Interviewer: A tryptophan stands out from a helix at this site on the target, an acylphosphatase from Propionibacterium sp. oral taxon 192. The target's sequence is: MGEVRGVRVLVGGRVQGVGFRWSTLHRAEALGLTGWVRNLPDGHVEVLAHGEAAVIDAFVEWLREGPRWAQVRELRVYAVPHDPGLIGFTVR

The starting design, a helical minibinder of 86 residues, is: SKARKNFIKKLKKLLKENGLEDALDDIVDLVFYADEEGVKSESELEKLLKEFFKKKGIKVSDKTIKKITKADYEFYKKLKEEKKNQ

Folding the sequences together gives this model.
């Protein structure tokens, strides 16, 4: 029963069309997180994730690096309230 | 890189010609994710693409899938040439 934390992360840089969403999905699934990832029209990737606080912190640090083809130049993290409608982790 | 830009442009044209332009972003992400995870064989990539299309309810011919994997192979070939010349 660890503390649950929610975050909304905006990832900027060369982050679309580089496998970011699929890498994020598989990483989040491996970590047991719920939420989703999507491409925004302005070029950012948006991630919503809920899970155990220490796991969320590690996940955010992974997002800061990103997959091989990504160049993450901006990472903005916002705390978000609990969303009971989140089941599993999905690519939107 | 120039090879990446050309690959995405070629892939976009291929998908548009086959009525699949709406899936472009997802397929591009999937192809680059597969590269990141070391998926090297055309048959492995074909399986991932078929699974994706099935999950989305999109009917696609084996011929179209093979065109996508061929474009990915040509991308890899050009990428290796770019690294060799740098």
């Amino acid at each position: 029963m660890g503390e649950v934390r929610g975050v909304r992360v905006l990832v900027g840089g060369r982050v679309q069309g580089v496998g970011f969403r699929w890498s994020t999905l598989h990483r989040a699934e491996a970590l047991g997180l719920t939420g989703w990832v999507r491409n925004l029209p302005d070029g950012h990737v948006e991630v919503l994730a809920h899970g155990e606080a220490a796991v969320i912190d590690a996940f955010v640090e992974w997002l800061r690096e990103g997959p091989r083809w990504a160049q993450v130049r901006e990472l903005r993290v916002y705390a978000v309230p609990h969303d009971p409608g989140l089941i599993g982790f999905t690519v939107r | 890189s120039k090879a990446r830009k050309n690959f995405i442009k070629k892939l976009k044209k291929l998908l548009k010609e086959n009525g699949l332009e709406d899936a472009l972003d997802d397929i591009v992400d999937l192809v680059f994710y597969a590269d990141e995870e070391g998926v090297k064989s055309e048959s492995e990539l074909e399986k991932l693409l078929k699974e994706f299309f099935k999950k989305k309810g999109i009917k696609v011919s084996d011929k179209t899938i093979k065109k996508i994997t061929k474009a990915d192979y040509e991308f890899y070939k050009k990428l290796k040439e770019e690294k060799k010349n740098q």

What surrounds that tryptophan?

Designer: The target's Trp22 shares its helix with Arg21 and His26. A loop carrying Gly17, Val18 and Gly19 leads into it, and another loop presents Arg68 and Trp69. The binder faces them mainly with its second helix. Every structure and outcome here is computed, and none is measured.

Interviewer: Each round makes one substitution in the best design so far. What happens with Val28→Ile, where the binder's valine rests against the target's Gly17?

Designer: It is predicted to be tolerated, with no clear gain, so valine stays. Isoleucine meets the same glycine, suggesting room for the extra carbon, although the binder's Asp29 and Asp35 lose some polar contacts.

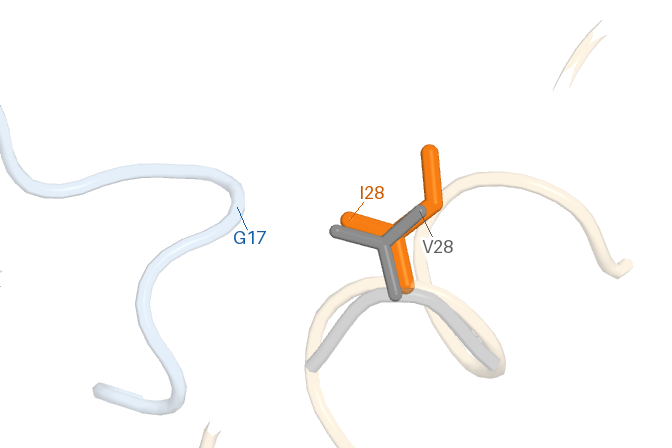
Val28→Ile beside the target's Gly17, with the old side chain gray, the new one orange and target residues blue. These views use one predicted model apiece and draw its polar contacts as dashes; a bond that most other predictions lack is treated as absent in the text.

Interviewer: The binder's Asp29 hydrogen-bonds to the target's backbone at Gly17, Val18 and Gly19, forms a salt bridge with Arg21 and touches Trp22. What about Asp29→Thr?

Designer: That is predicted to diminish binding, and it is dropped. The variant cannot be placed on the target with confidence, so its contacts are unknown. Backbone NH groups at the start of a helix often cradle an anion, and a neutral threonine probably cannot stand in for one.

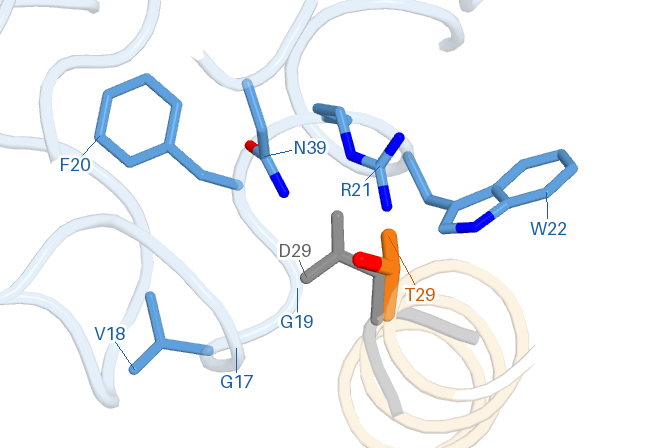
Asp29→Thr, laid onto the earlier design's pose, with the target's Gly17 through Trp22 and Asn39.

Interviewer: And Asp29→Asn, facing that same loop and arginine?

Designer: This too is expected to be a weaker binder, so aspartate stays. Again no reliable pose emerges. Asparagine has nearly the same shape but no charge, and it swaps an accepting oxygen for a donating NH2, which suggests that shape alone is insufficient.

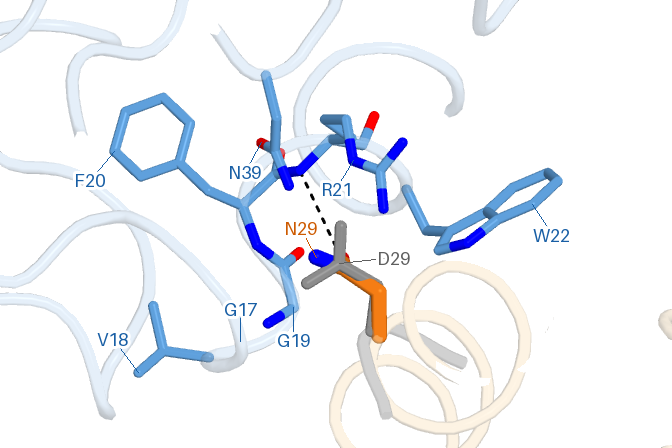
Asp29→Asn with the target's Gly17 through Trp22 and Asn39.

Interviewer: In the binder's third helix, Phe52 lies against the target's Trp22. What does Phe52→Gly do?

Designer: The modelled interface improves greatly, and this becomes the best design so far. Glycine hardly reaches Trp22, but the binder's Lys55 now lies against that ring and forms a salt bridge with the target's Glu29. The binder's Arg4 also leaves the like-charged target Arg14. Against that, the binder's Lys56 approaches the target's Arg21, and its Asp26 loses a backbone hydrogen bond to Trp22. The phenyl ring may have been keeping the third helix from settling closer.

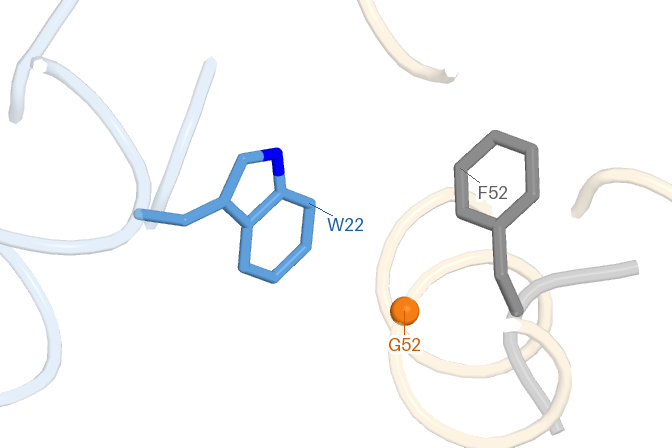
Phe52→Gly beside the target's Trp22.

Interviewer: The binder's Asp25 hydrogen-bonds through its backbone to the target's Arg21. How does Asp25→Ser fare?

Designer: It is predicted to boost binding and is carried forward. Serine keeps the backbone bond, while the binder's Asp29 loses some close contact with Arg21 but retains its salt bridge. The contacts don't explain the gain, though less crowding of negative charge near the binder's Asp26 and Asp29 might contribute.

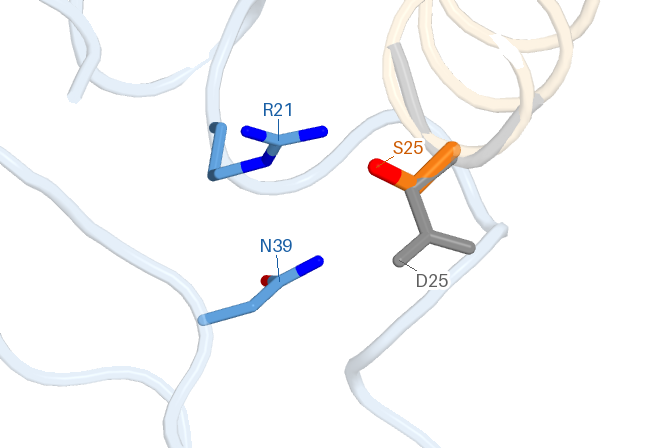
Asp25→Ser with the target's Arg21 and Asn39.

Interviewer: What about Leu79→Glu in the binder's fourth helix, where leucine leans on the target's Trp69?

Designer: A much weaker binder is expected, and leucine is kept. Glutamate still reaches Trp69, but it probably pays to shed water beside a largely nonpolar ring that leucine covers comfortably.

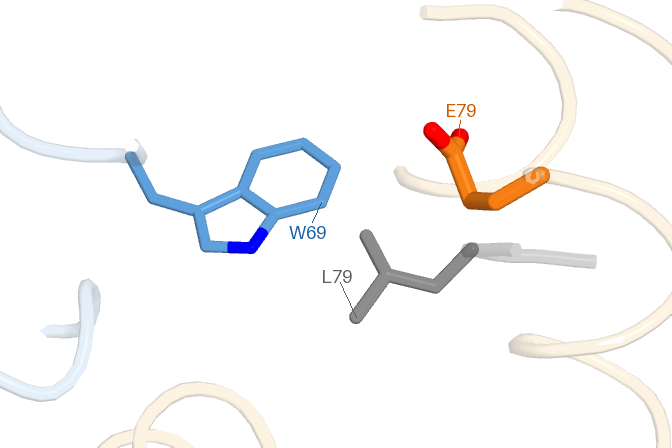
Leu79→Glu beside the target's Trp69.

Interviewer: The binder's Asp26 forms a salt bridge with the target's Arg21. What comes of Asp26→His?

Designer: The modelled interface deteriorates sharply, so aspartate remains. Histidine hydrogen-bonds to Arg21 and makes a backbone hydrogen bond with Trp22. The binder's Asp29 and Lys56 also gain bonds to the target's backbone, at Arg21 and Val91 respectively. Apparently these do not repay the lost charge pairing.

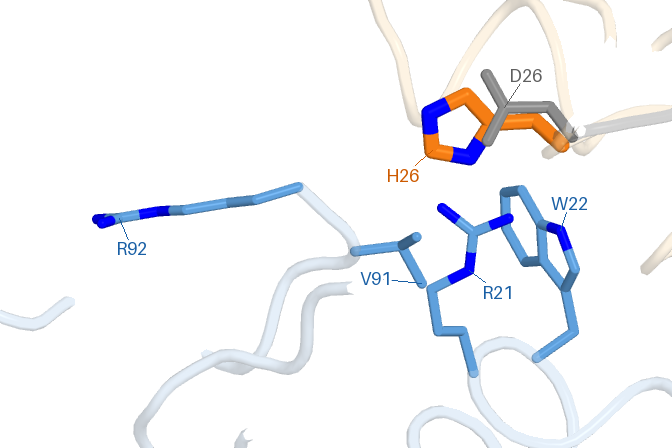
Asp26→His with the target's Arg21, Trp22, Val91 and Arg92.

Interviewer: Back at the binder's Asp29, which holds the target's glycine loop and Arg21, what does Asp29→Glu do?

Designer: It is predicted to be severely damaging and is discarded. Glutamate keeps the salt bridge and the Gly17 bond, and reaches the target's Asn39, but loses the backbone bonds to Val18 and Gly19. The binder's Ser25 and Val28 also let go of the target. Taken with threonine and asparagine, this suggests that the position needs both negative charge and aspartate's short reach.

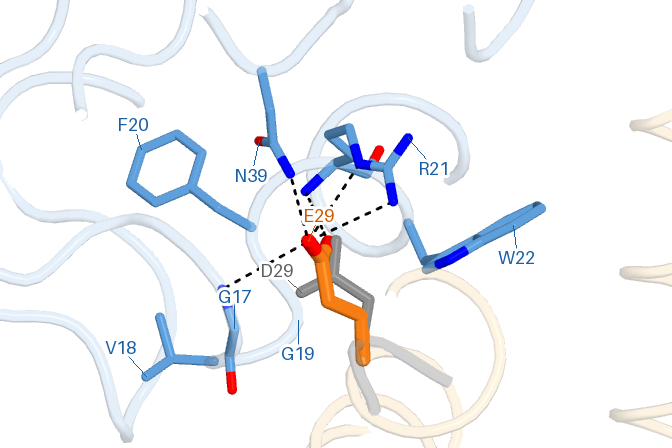
Asp29→Glu with the target's Gly17 through Trp22 and Asn39.

Interviewer: The binder's Tyr33 lies across the target's Trp22, Ser23 and His26, hydrogen-bonding to the histidine. What about Tyr33→Glu?

Designer: Binding is predicted to diminish greatly, and tyrosine stays. The prediction settles on no trustworthy arrangement. A flexible, charged side chain presumably cannot replace a broad ring spread over that helix.

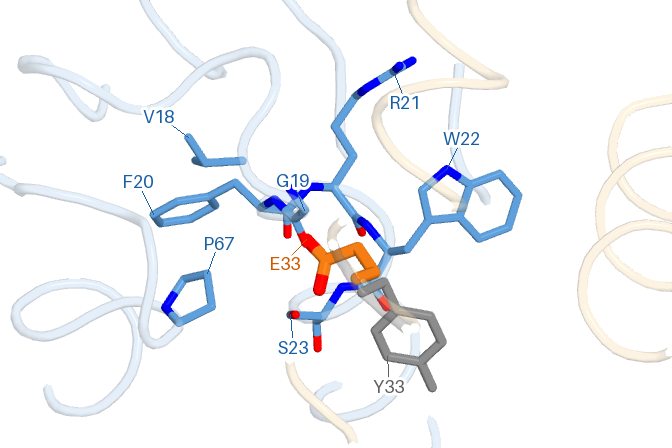
Tyr33→Glu, laid onto the earlier design's pose, with the target's Val18 through Ser23 and Pro67.

Interviewer: And Leu30→Val, where the binder's leucine presses against the target's Trp22?

Designer: This variant is expected to be a far weaker binder and is set aside. Its placement is too uncertain to read contacts from. Valine is shorter and less comfortable in a helix, so it may fail to reproduce leucine's fit against the ring.

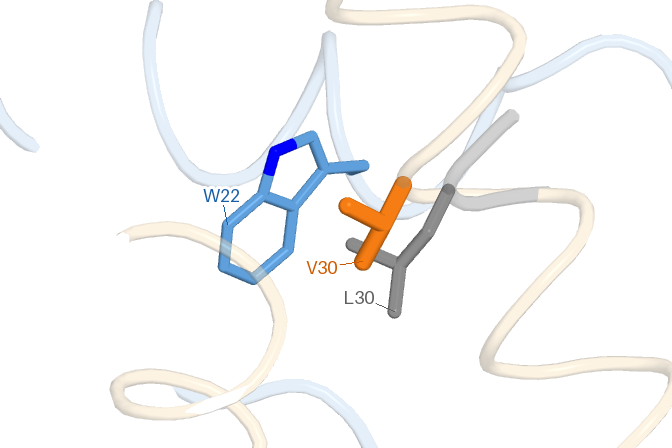
Leu30→Val beside the target's Trp22.

Interviewer: The binder's Lys83 touches the target's Arg68 and Trp69, putting like charges close together. What happens with Lys83→Tyr?

Designer: The modelled interface deteriorates, so lysine is retained. Tyrosine touches both residues and removes the charge conflict, which leaves the result unexplained by the contacts.

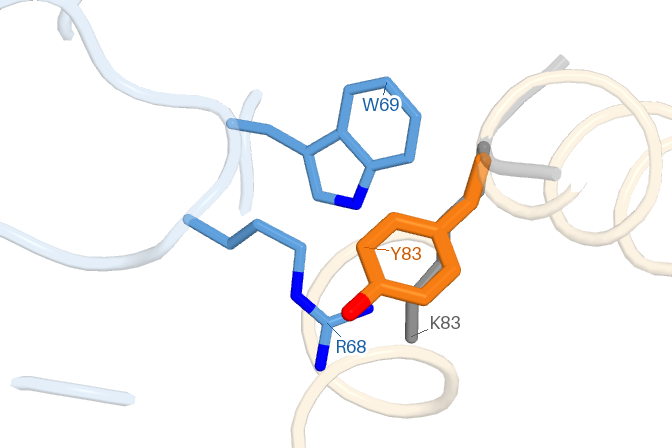
Lys83→Tyr with the target's Arg68 and Trp69.

Interviewer: The binder's Glu37 only grazes the target's His26. How about Glu37→Gln?

Designer: Predicted binding is essentially unchanged, and glutamate stays. Glutamine is just as peripheral, so the charge here probably matters little.

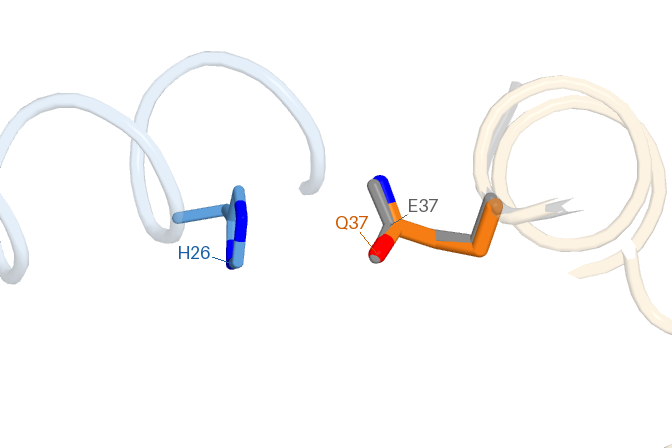
Glu37→Gln near the target's His26.

Interviewer: The binder's Phe32 nestles against the target's Val18 and Trp69. What does Phe32→Tyr do?

Designer: It is predicted to be advantageous, giving a new best design so far. Tyrosine keeps both partners. No new hydrogen bond to the target appears, so the source of the gain is unclear; the hydroxyl may simply suit a ring edge near water.

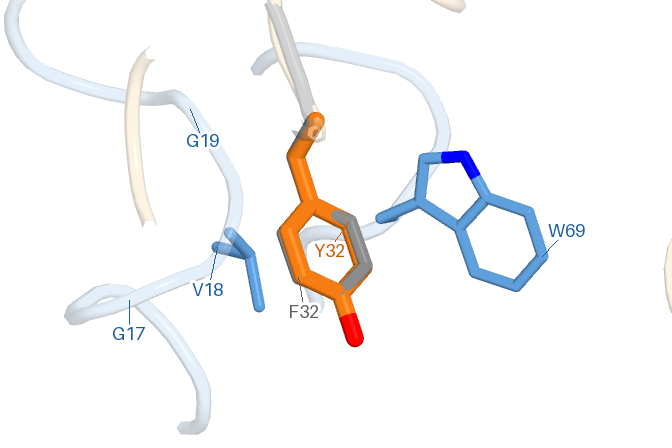
Phe32→Tyr with the target's Gly17, Val18, Gly19 and Trp69.

Interviewer: The binder's Lys55 runs along the target's Trp22 and Leu25 and pairs with its Glu29. What about Lys55→Arg?

Designer: The substitution is predicted to be tolerated but brings no real advantage, so lysine remains. Arginine makes the same contacts, probably because both offer a hydrocarbon stem ending in a positive charge.

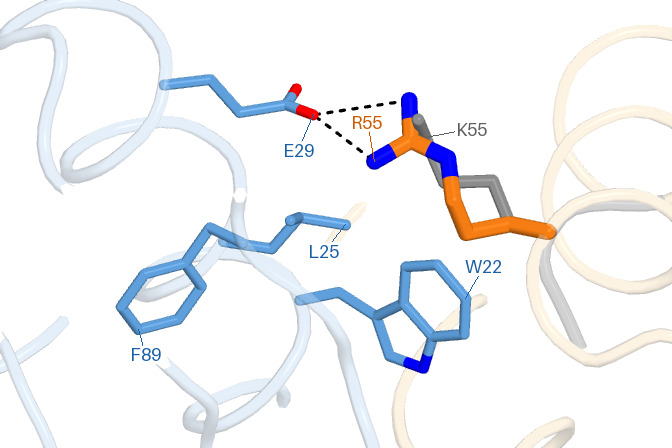
Lys55→Arg with the target's Trp22, Leu25, Glu29 and Phe89.

Interviewer: With Tyr32 now in the binder, Asp26 still pairs with the target's Arg21. How does Asp26→His fare in this setting?

Designer: Once more it is predicted to be very damaging and is not kept. Histidine now rests against the target's Arg21 and Val91, with a backbone bond to Trp22, while the binder's Tyr33 loses its bond to the target's His26. The details differ, but both histidine variants lack this salt bridge, making it the likely common cause.

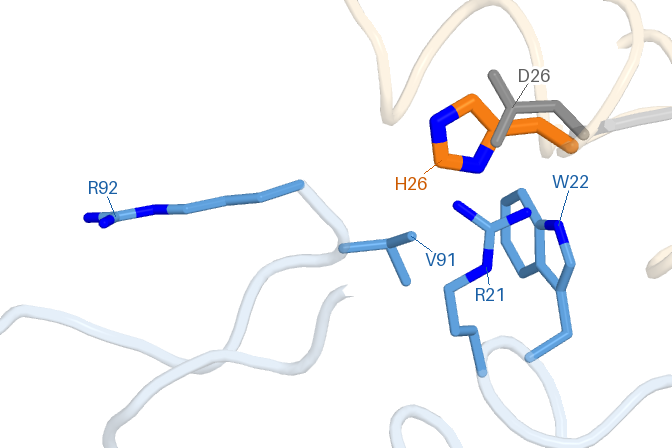
Asp26→His in the Tyr32 design, with the target's Arg21, Trp22, Val91 and Arg92.

Interviewer: What about Tyr33→Leu, where the binder's ring spans the target's Trp22, Ser23 and His26?

Designer: The modelled interface deteriorates badly, and tyrosine is retained. The pose shifts so that leucine meets the target's Val18 and Trp69 instead, and the binder's Asp29 loses its bonds to Gly17 and Val18. Since neither glutamate nor leucine serves, tyrosine's ring and hydroxyl may together hold the helix in register.

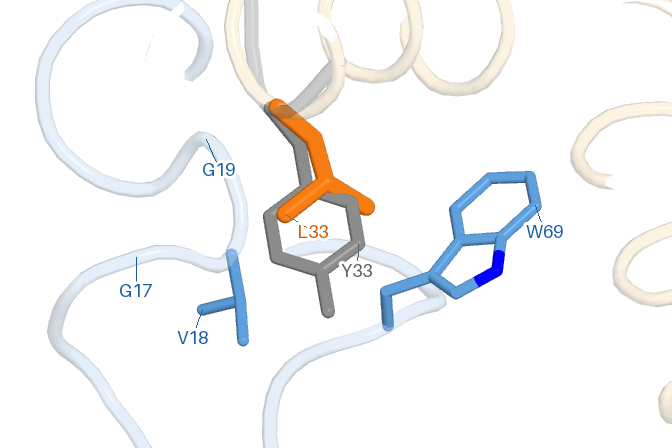
Tyr33→Leu, with the old binder laid onto the new pose, beside the target's Gly17, Val18, Gly19 and Trp69.

Interviewer: And Leu30→Tyr, at the binder's leucine against the target's Trp22?

Designer: That is predicted to diminish binding greatly, so leucine stays. Tyrosine still touches Trp22, and the binder's Tyr32 gains contact with the target's Gly17, neither of which explains the drop. With both a smaller and a larger residue faring poorly, the space seems fitted to leucine.

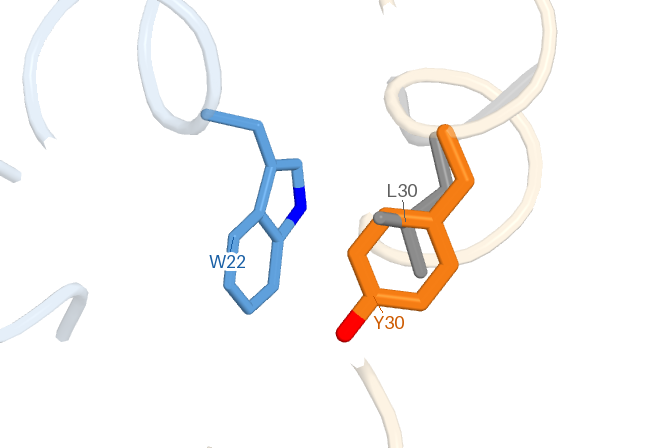
Leu30→Tyr beside the target's Trp22.

Interviewer: Which design comes out best overall?

Designer: The one combining Phe52→Gly, Asp25→Ser and Phe32→Tyr. It has a confidently modelled interface and is expected to be a much stronger binder than the start. Its sequence is: SKARKNFIKKLKKLLKENGLEDALSDIVDLVYYADEEGVKSESELEKLLKEGFKKKGIKVSDKTIKKITKADYEFYKKLKEEKKNQ

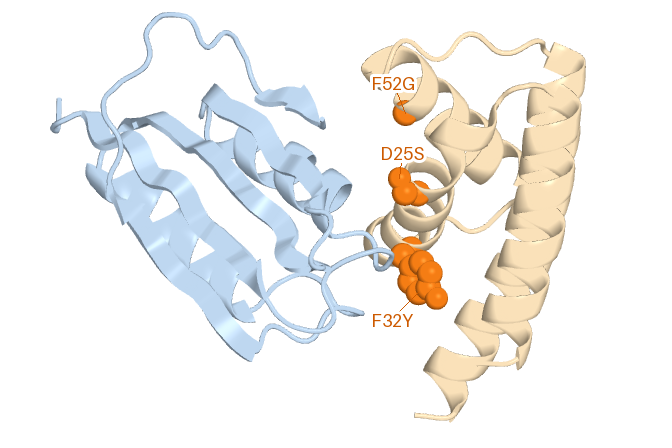
The final complex, with the target pale blue, the binder pale orange and the side chains that differ from the start as orange spheres.

Interviewer: So what does this target want from a binder?

Designer: The predictions favor a short carboxylate at binder position 29, set against the target's backbone from Gly17 to Gly19, and another aspartate at 26, both pairing with the target's Arg21. Around the target's Trp22, they favor the binder's Leu30 and Tyr33, glycine over phenylalanine at 52, and lysine or arginine at 55 to reach the target's Glu29. Beside the target's Trp69, they favor tyrosine at 32, leucine at 79 and lysine over tyrosine at 83. Serine is preferred to aspartate at 25, while 28 and 37 accept the conservative changes tried.

They argue against neutralizing or lengthening the binder's Asp29, trading the salt bridge at 26 for hydrogen bonds, resizing Leu30, removing the ring at 33 or putting a negative charge at 79.